# A helical minibinder against a NifU family Fe-S cluster assembly protein

Target sequence: MGGMDDLYREQILEHHRTPHNFGQLAEPTISVDGRNPSCGDLITMQLQLDAEGLITDVAFSGRGCAISQASASLLTDELRGKRAEEITALGSPYVMELLGVEVGPSRIHCALLGLETTQKALATWRSKS

Starting binder sequence: PSEAERKIRRLLRLFPWAVEQIIRKYAARGGTSPRDRREMRRELMALYRLFAAELRKILRAAQ

Backbone model:
């Protein structure tokens, strides 16, 4: 086993190869698309929320680079059981800690696509409630 | 939550995944010889030491 960096990189590769929570929810509370205009990455985030704003289920789908896909996969493992306001409050430091490795300036918007799309979904849900 | 708490929670998610990778590695080899068991134990102990060292680093930075 290599150092911590190697371990995080191996996990990123697995989450890209076999993403967690990939697919569709049968009847999502909200479904929103996010796009990275720089490279054409596309992610759809679907959330199940109860009336109090608790996230009870999640799925994502789409296409993109390894960083955007792995970041979304890692993020979606964290969403169940969280309240919408908890997720709305997150920023880039949280995503960088999930990835565990540094991403270059050209990859930052790839890394953030999943979180930003989730936050867009939560904002859309809140405006309809 | 604090920066230290987030980093610790991330480690707690990472550690079981890493243990599973080691277990799968030896299961794929049949995993029954005394040599295989010794090698797996050595890898698991190395992983534990790596995790413990990282945790100590996080706690020191939080002081």
């Amino acid at each position: 086993m290599g150092g911590m960096d190697d371990l995080y990189r191996e996990q990123i590769l697995e989450h890209h190869r076999t993403p967690h929570n990939f697919g569709q929810l049968a009847e999502p509370t909200i479904s929103v698309d996010g796009r990275n205009p720089s490279c054409g990455d596309l992610i759809t985030m679907q959330l199940q929320l109860d009336a109090e704003g608790l996230i009870t289920d999640v799925a994502f789908s789409g296409r993109g680079c390894a960083i955007s896909q792995a970041s979304a996969s890692l993020l979606t493992d964290e969403l169940r059981g969280k309240r919408a306001e908890e997720i709305t409050a997150l920023g880039s430091p949280y995503v960088m800690e999930l990835l565990g490795v540094e991403v270059g300036p050209s990859r930052i918007h790839c890394a953030l696509l999943g979180l930003e799309t989730t936050q867009k979904a939560l904002a859309t849900w809140r405006s309809k409630s | 939550p604090s920066e230290a708490e987030r980093k610790i929670r991330r480690l707690l998610r990472l550690f079981p995944w890493a243990v599973e990778q080691i277990i799968r590695k030896y299961a794929a080899r049949g995993g029954t010889s005394p040599r295989d068991r010794r090698e797996m134990r050595r890898e698991l102990m190395a992983l534990y030491r790596l995790f413990a060292a990282e945790l100590r680093k996080i706690l020191r930075a939080a002081q």

The target is a SUF system NifU family Fe-S cluster assembly protein from Chloroflexota, and the binder has 63 residues. The mostly helical site combines the target's nonpolar Met4, Leu7, Tyr8 and Leu98 with its acidic Asp6, Glu10, Glu14, Glu78 and Glu97. The binder's first helix makes most of the contacts, while its second meets target Gly3 and Met4.

Every structure and binding effect described here is inferred by computation, not observed. Each mutant is made from, and compared with, the working design, meaning the best so far.

## The first helix and the surface around target Tyr8

The first mutant, R10Q, replaces an arginine that touches target Tyr8, Glu97 and Leu98 and hydrogen-bonds to Gln11 and the backbone of Glu97 and Leu98. The swap is predicted to be neutral and is not kept. Glutamine loses the bond to target Gln11 and the packing against Leu98, but retains both backbone bonds, which may be enough.

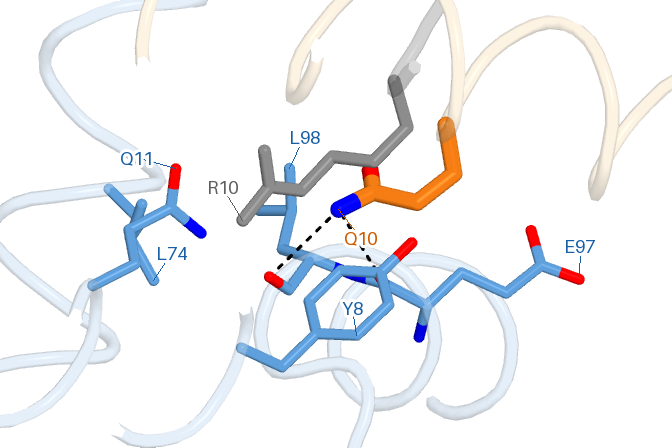
R10Q near target Tyr8, Gln11, Glu97 and Leu98, with the old side chain gray, the new one orange and target residues blue. These views use one predicted model apiece and draw its polar contacts as dashes; the text follows the consensus of the predictions, so the two can differ.

R10Y changes the same arginine, together with L50F at a leucine lying against target Gly3 and Met4. The pair is computed to be strongly unfavorable. No reliable bound arrangement emerges, and either aromatic ring could be at fault.

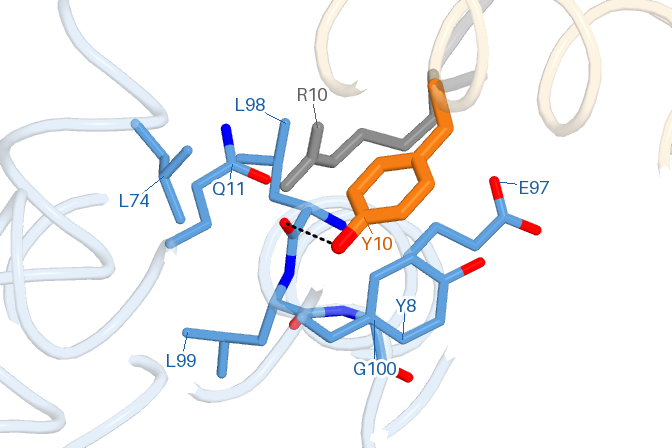
R10Y beside target Tyr8, Gln11, Glu97 and Leu98.

R6Q replaces an arginine salt-bridged to target Glu97, and E54I a glutamate resting on target Met4. Together they are predicted to impair binding severely. The complex is too uncertain to show which swap is responsible.

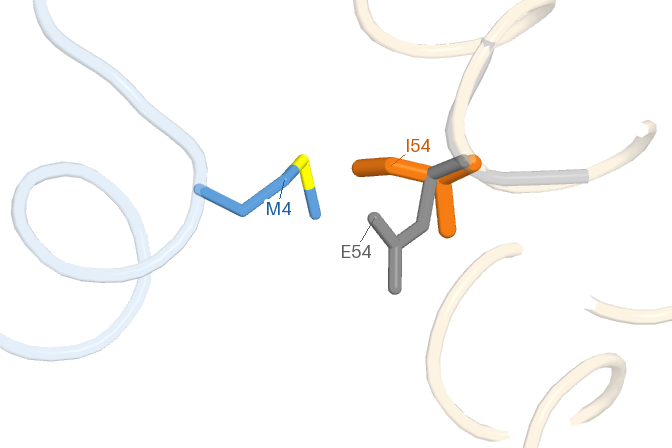
E54I near target Met4, with the mutant overlaid on the working design's pose.

L14Y acts alone on a leucine that sits against target Leu7 and Tyr8. It is predicted to be highly deleterious. The binder cannot be placed with confidence, perhaps because the larger ring does not fit the leucine's space.

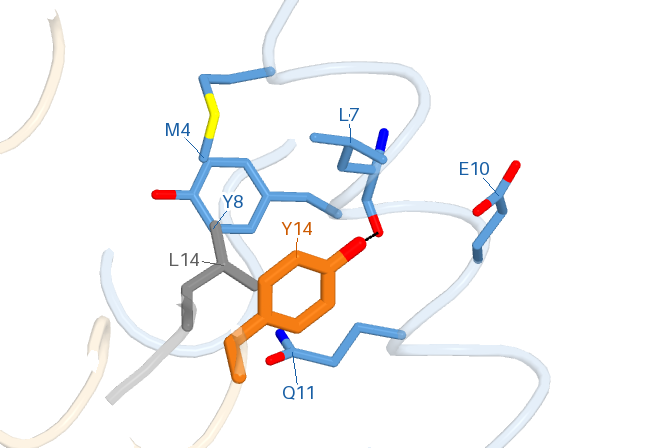
L14Y among target Met4, Leu7, Tyr8 and Gln11.

L14Q exchanges that leucine for a polar residue of similar size. The swap is predicted to be very harmful, again leaving no dependable pose. Bulk alone cannot explain both results, so this patch probably needs a side chain that is nonpolar as well as suitably shaped.

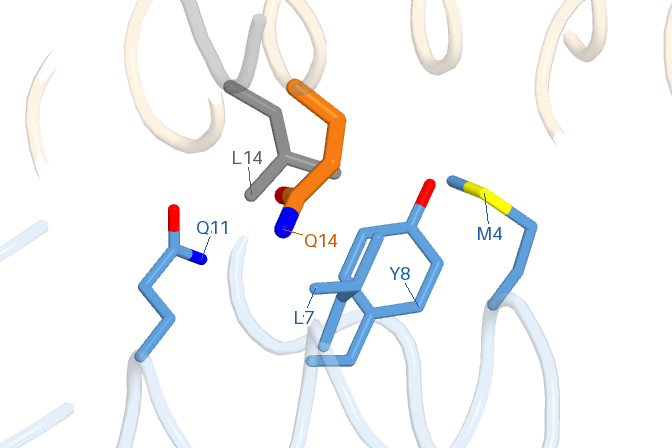
L14Q among target Met4, Leu7, Tyr8 and Gln11.

The next mutant combines R10Y and L14V, changing both residues that touch target Tyr8. It is computed to be unfavorable, and its geometry is uncertain. Valine may be too short to replace leucine, but its effect cannot be separated from the tyrosine's.

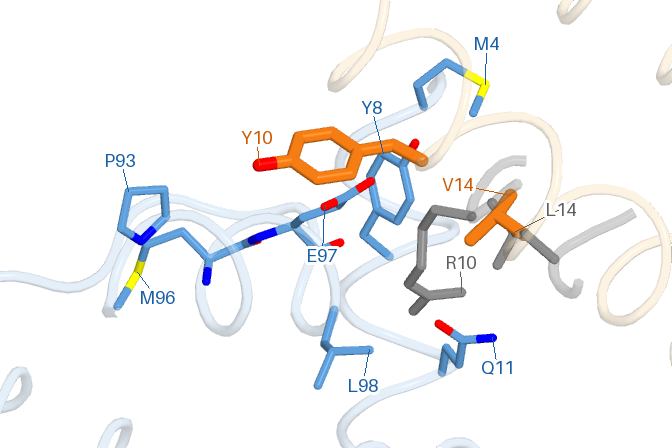
R10Y and L14V with target Met4, Tyr8, Gln11, Glu97 and Leu98.

## Around target Leu7 and Glu97

A18M enlarges an alanine that touches target Leu7, while E54R reverses a charge beside target Met4. This mutant is predicted to be strongly deleterious. With no trustworthy model of the complex, crowding by the methionine is only one possible cause.

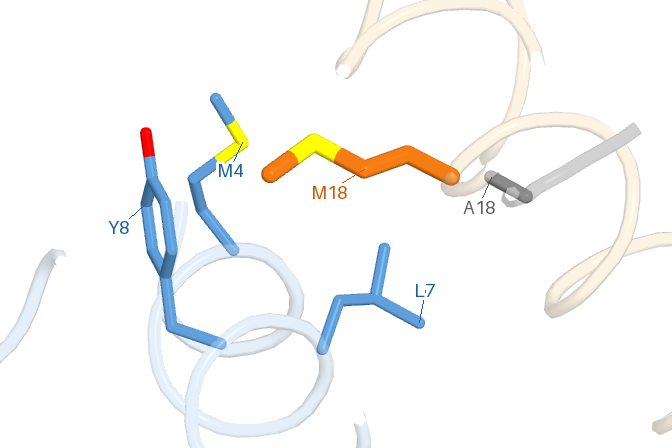
A18M near target Met4, Leu7 and Tyr8.

R6Y replaces the arginine paired with target Glu97, and I23E alters a residue with no lasting target contact. The combination is predicted to be harmless but is not retained. The tyrosine lies against target Tyr94, an aromatic contact that may offset the lost salt bridge.

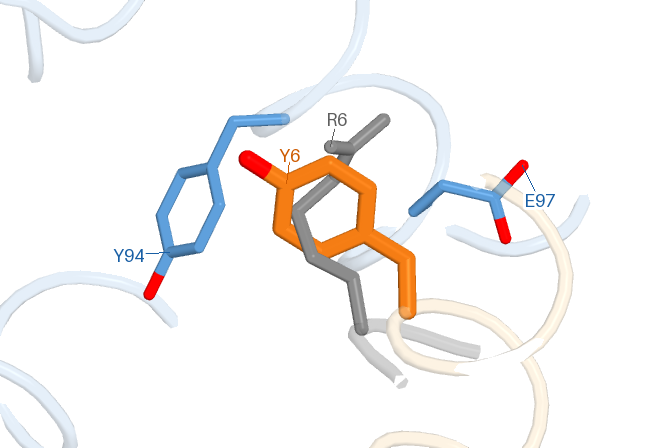
R6Y with target Tyr94 and Glu97.

E3D shortens a side chain with no regular target partner, and A18L enlarges the alanine on target Leu7. The pair is predicted to impair binding. The leucine still touches target Leu7, binder Arg9 reaches target Glu97, and the backbone of binder Leu11 bonds to target Tyr8. However, binder Arg6 leaves target Glu97, and binder Trp17 loses its hydrogen bond to target Glu14. Added bulk may shift the helix, although neither swap is tested alone.

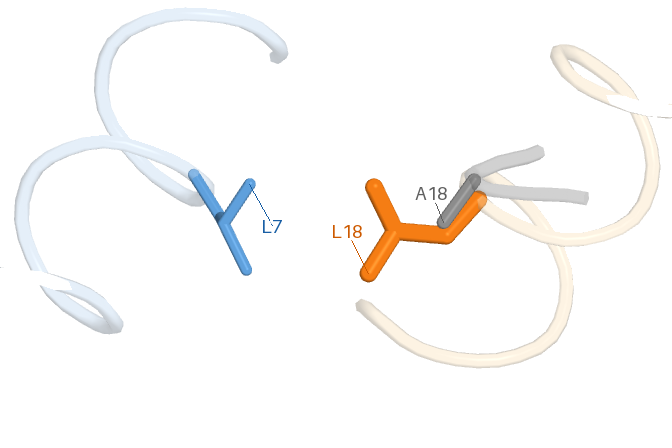
A18L beside target Leu7.

R10N shortens the residue that bonds to the backbone of target Glu97 and Leu98, and A18E puts a charge next to target Leu7. The result is computed to be highly unfavorable, with no credible pose. Asparagine may lack the reach, or the carboxylate may be costly to bury against a leucine.

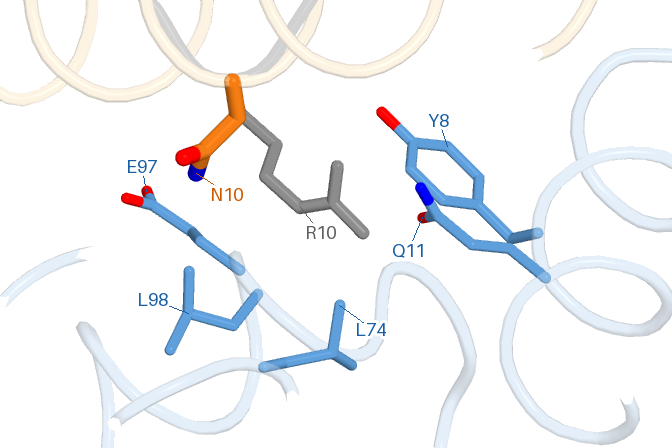
R10N overlaid on the working design's pose, near target Tyr8, Gln11, Glu97 and Leu98.

## The acidic rim and target Met4

Still on the starting sequence, R10Q replaces the backbone-bonding arginine again, now with Q21R at a glutamine that grazes target Glu14. The pair is predicted to be beneficial and becomes the working design. Binder Gln10 touches target Tyr8 and Glu97 and bonds to the latter's backbone, while binder Arg21 just reaches target Glu10. Since R10Q alone makes little difference, Q21R probably supplies the gain, at least alongside it. Its faint contact explains little, but attraction to the acidic surface is plausible.

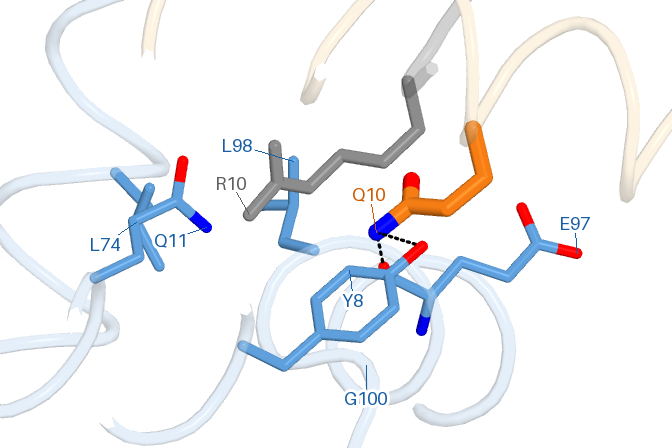
R10Q with target Tyr8, Gln11, Glu97 and Leu98.

L50R changes the second-helix leucine on target Gly3 and Met4. The swap is predicted to improve binding and is carried forward. The arginine lies along target Met4 and Leu7, bonds to the Gly3 backbone and forms a salt bridge with Asp6. Elsewhere, binder Arg13 takes over from binder Arg6 in the bridge to target Glu97, and binder Leu14 reaches target Met4. In this background, a nonpolar stem with a charged tip seems to suit the border between greasy and acidic surfaces.

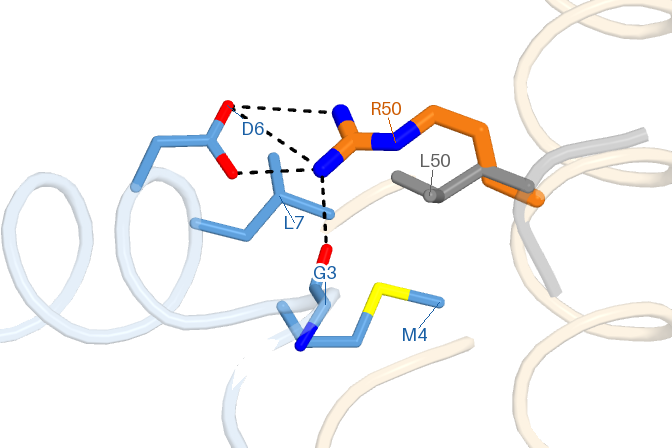
L50R with target Gly3, Met4, Asp6 and Leu7.

Q10V replaces the glutamine that touches and hydrogen-bonds to target Tyr8 and Glu97, and F51H a phenylalanine now resting on target Met4. The mutant is predicted to be very harmful. Valine keeps the packing but loses the bond to the backbone of target Glu97, and histidine only skims target Met4. Either loss could matter.

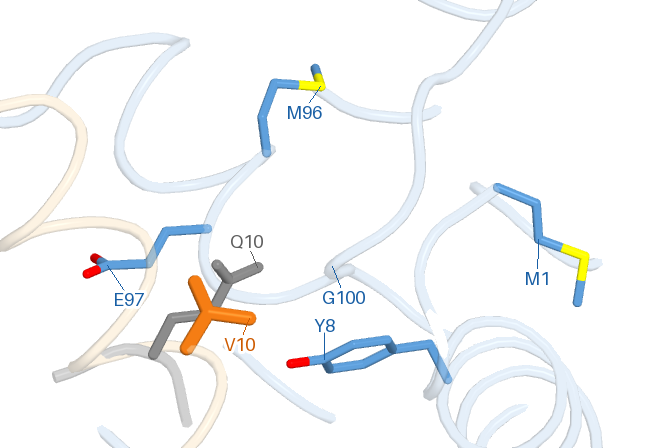
Q10V near target Tyr8, Met96 and Glu97.

Q10E makes the same glutamine acidic, while R50V removes the arginine linked to target Gly3 and Asp6. These swaps are computed to be strongly unfavorable. The glutamate sits close to the like charge of target Glu97, and valine merely touches target Gly3 and Met4. Binder Leu47 gains target Leu7, but binder Arg13 loses its bridge to target Glu97 and binder Leu14 leaves target Met4. Repulsion and lost polar bonds may both contribute.

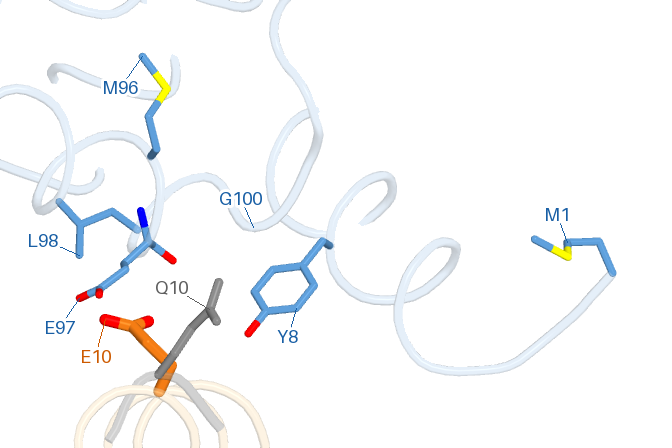
Q10E near target Tyr8, Glu97 and Leu98.

K7D reverses a charge that has no consistent target partner, and R24Y replaces an arginine paired with target Glu14. The pair is predicted to be deleterious. Neither new residue holds a contact, so the lost salt bridge and the reduced positive charge are both candidate causes.

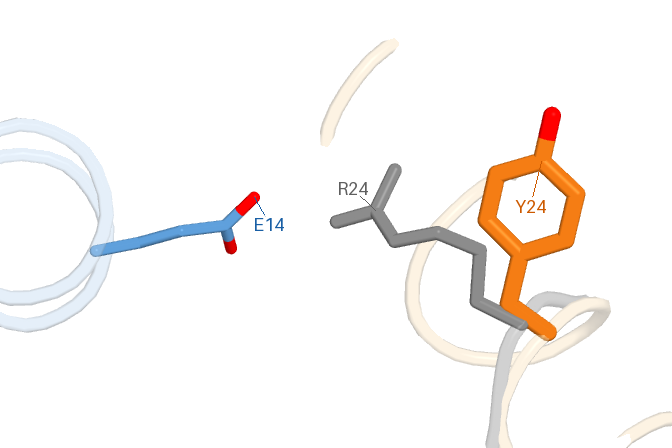
R24Y near target Glu14.

## The periphery and the second helix

R6V replaces an arginine that by now only brushes target Glu97, and I23R an isoleucine with no stable target contact. This mutant is predicted to be helpful, and both swaps enter the working design. Valine rests against target Glu97, which gains a salt bridge from binder Arg9, while binder Arg23 finds no lasting partner. The new bridge may explain the gain, but neither swap can be credited alone.

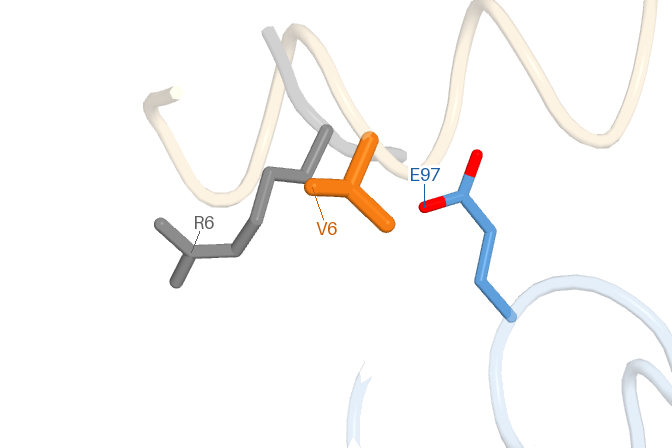
R6V beside target Glu97.

A53S adds a hydroxyl to a second-helix residue that does not engage the target. It is predicted to be neutral and is left behind. Serine makes no persistent contact either, which probably explains the indifference.

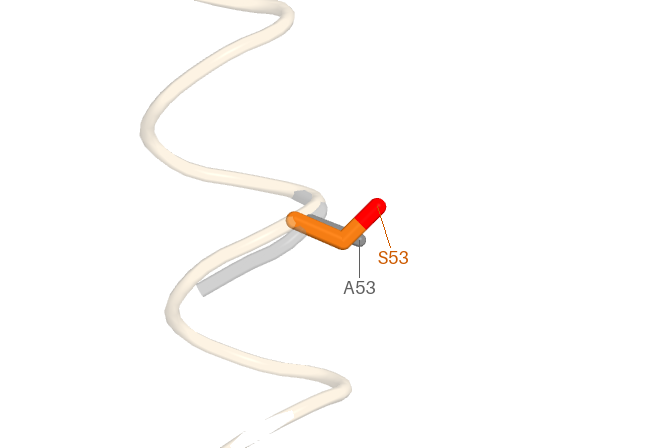
A53S, with no target residue near enough to draw.

T32G changes a loop residue outside the interface, while R50L restores leucine in place of the arginine on target Gly3, Met4 and Asp6. Predicted binding is essentially unchanged, so the working design stands. Leucine touches target Gly3 and Met4 without the polar bonds, and binder Leu14 trades target Met4 for Gln11. Either the arginine matters less in this background or the glycine compensates.

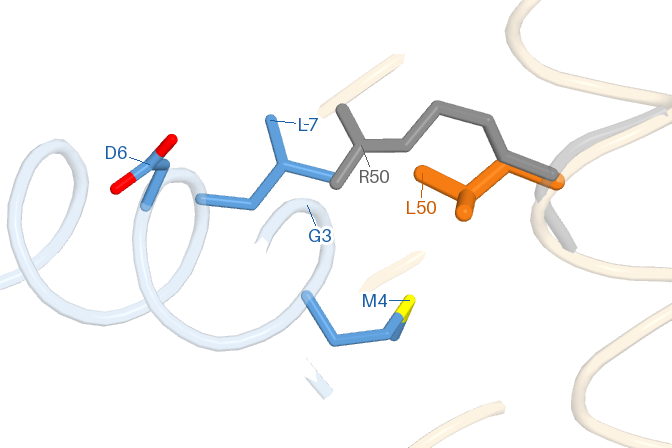
R50L with target Gly3, Met4, Asp6 and Leu7.

T32G is then made alone at that loop threonine. The swap is predicted to be harmless and is not adopted. Glycine also stays clear of the target, and its lack of effect suggests that leucine and arginine now serve about equally at binder position 50.

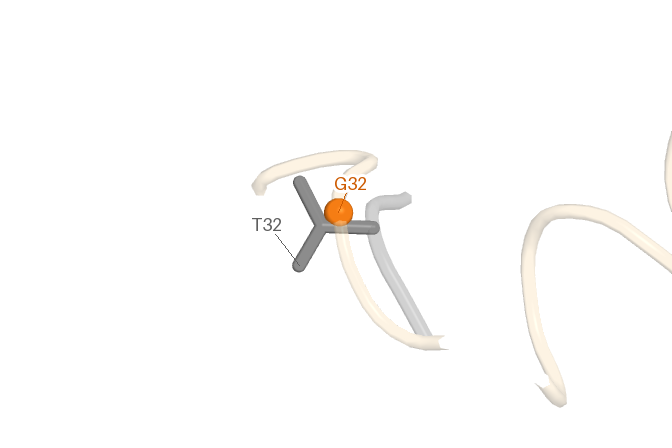
T32G, with no target residue within drawing range.

## The whole interface

The best design carries R6V, R10Q, Q21R, I23R and L50R. It is predicted to bind far better than the starting binder, with a confidently modelled interface.

Final sequence: PSEAEVKIRQLLRLFPWAVERIRRKYAARGGTSPRDRREMRRELMALYRRFAAELRKILRAAQ

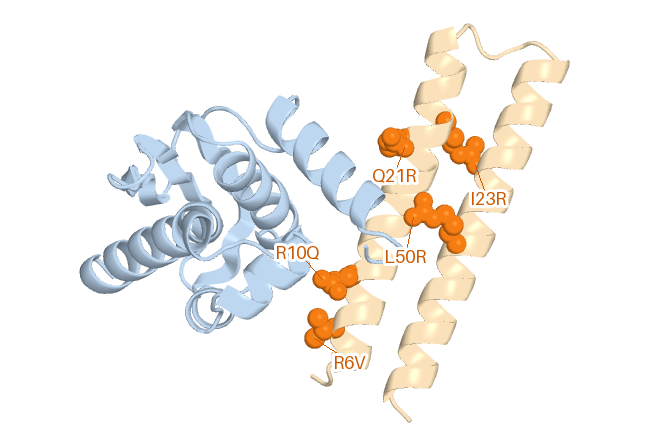
The final complex, with the target pale blue, the binder pale orange and side chains that differ from the start as orange spheres.

The predictions favor a nonpolar center bordered by positive charge. Binder Leu14 covers target Met4, Leu7 and Tyr8, and binder Trp17, never varied, spans target Leu7, Glu10, Gln11 and Glu14. Binder Leu11, Phe51 and Glu54 gather around target Met4. At binder position 10, the favored side chains are glutamine and arginine, both long enough to donate a hydrogen bond to the backbone of target Glu97.

Around this center, binder arginines meet the target's acids: Arg9 pairs with Glu97, Arg13 with Glu78 and Glu97, Arg21 with Glu10, Arg24 with Glu14, and Arg50 with Asp6. Not every bridge appears essential, since binder position 6 accepts valine or tyrosine in the combinations tried, and the predicted advantage of Arg50 over leucine depends on the background.

The predictions argue most directly against tyrosine or glutamine at binder position 14. On the weaker evidence of paired swaps, they also disfavor enlarging binder Ala18, placing tyrosine, valine, asparagine or glutamate at position 10, and giving up binder Arg24, Phe51 or Glu54.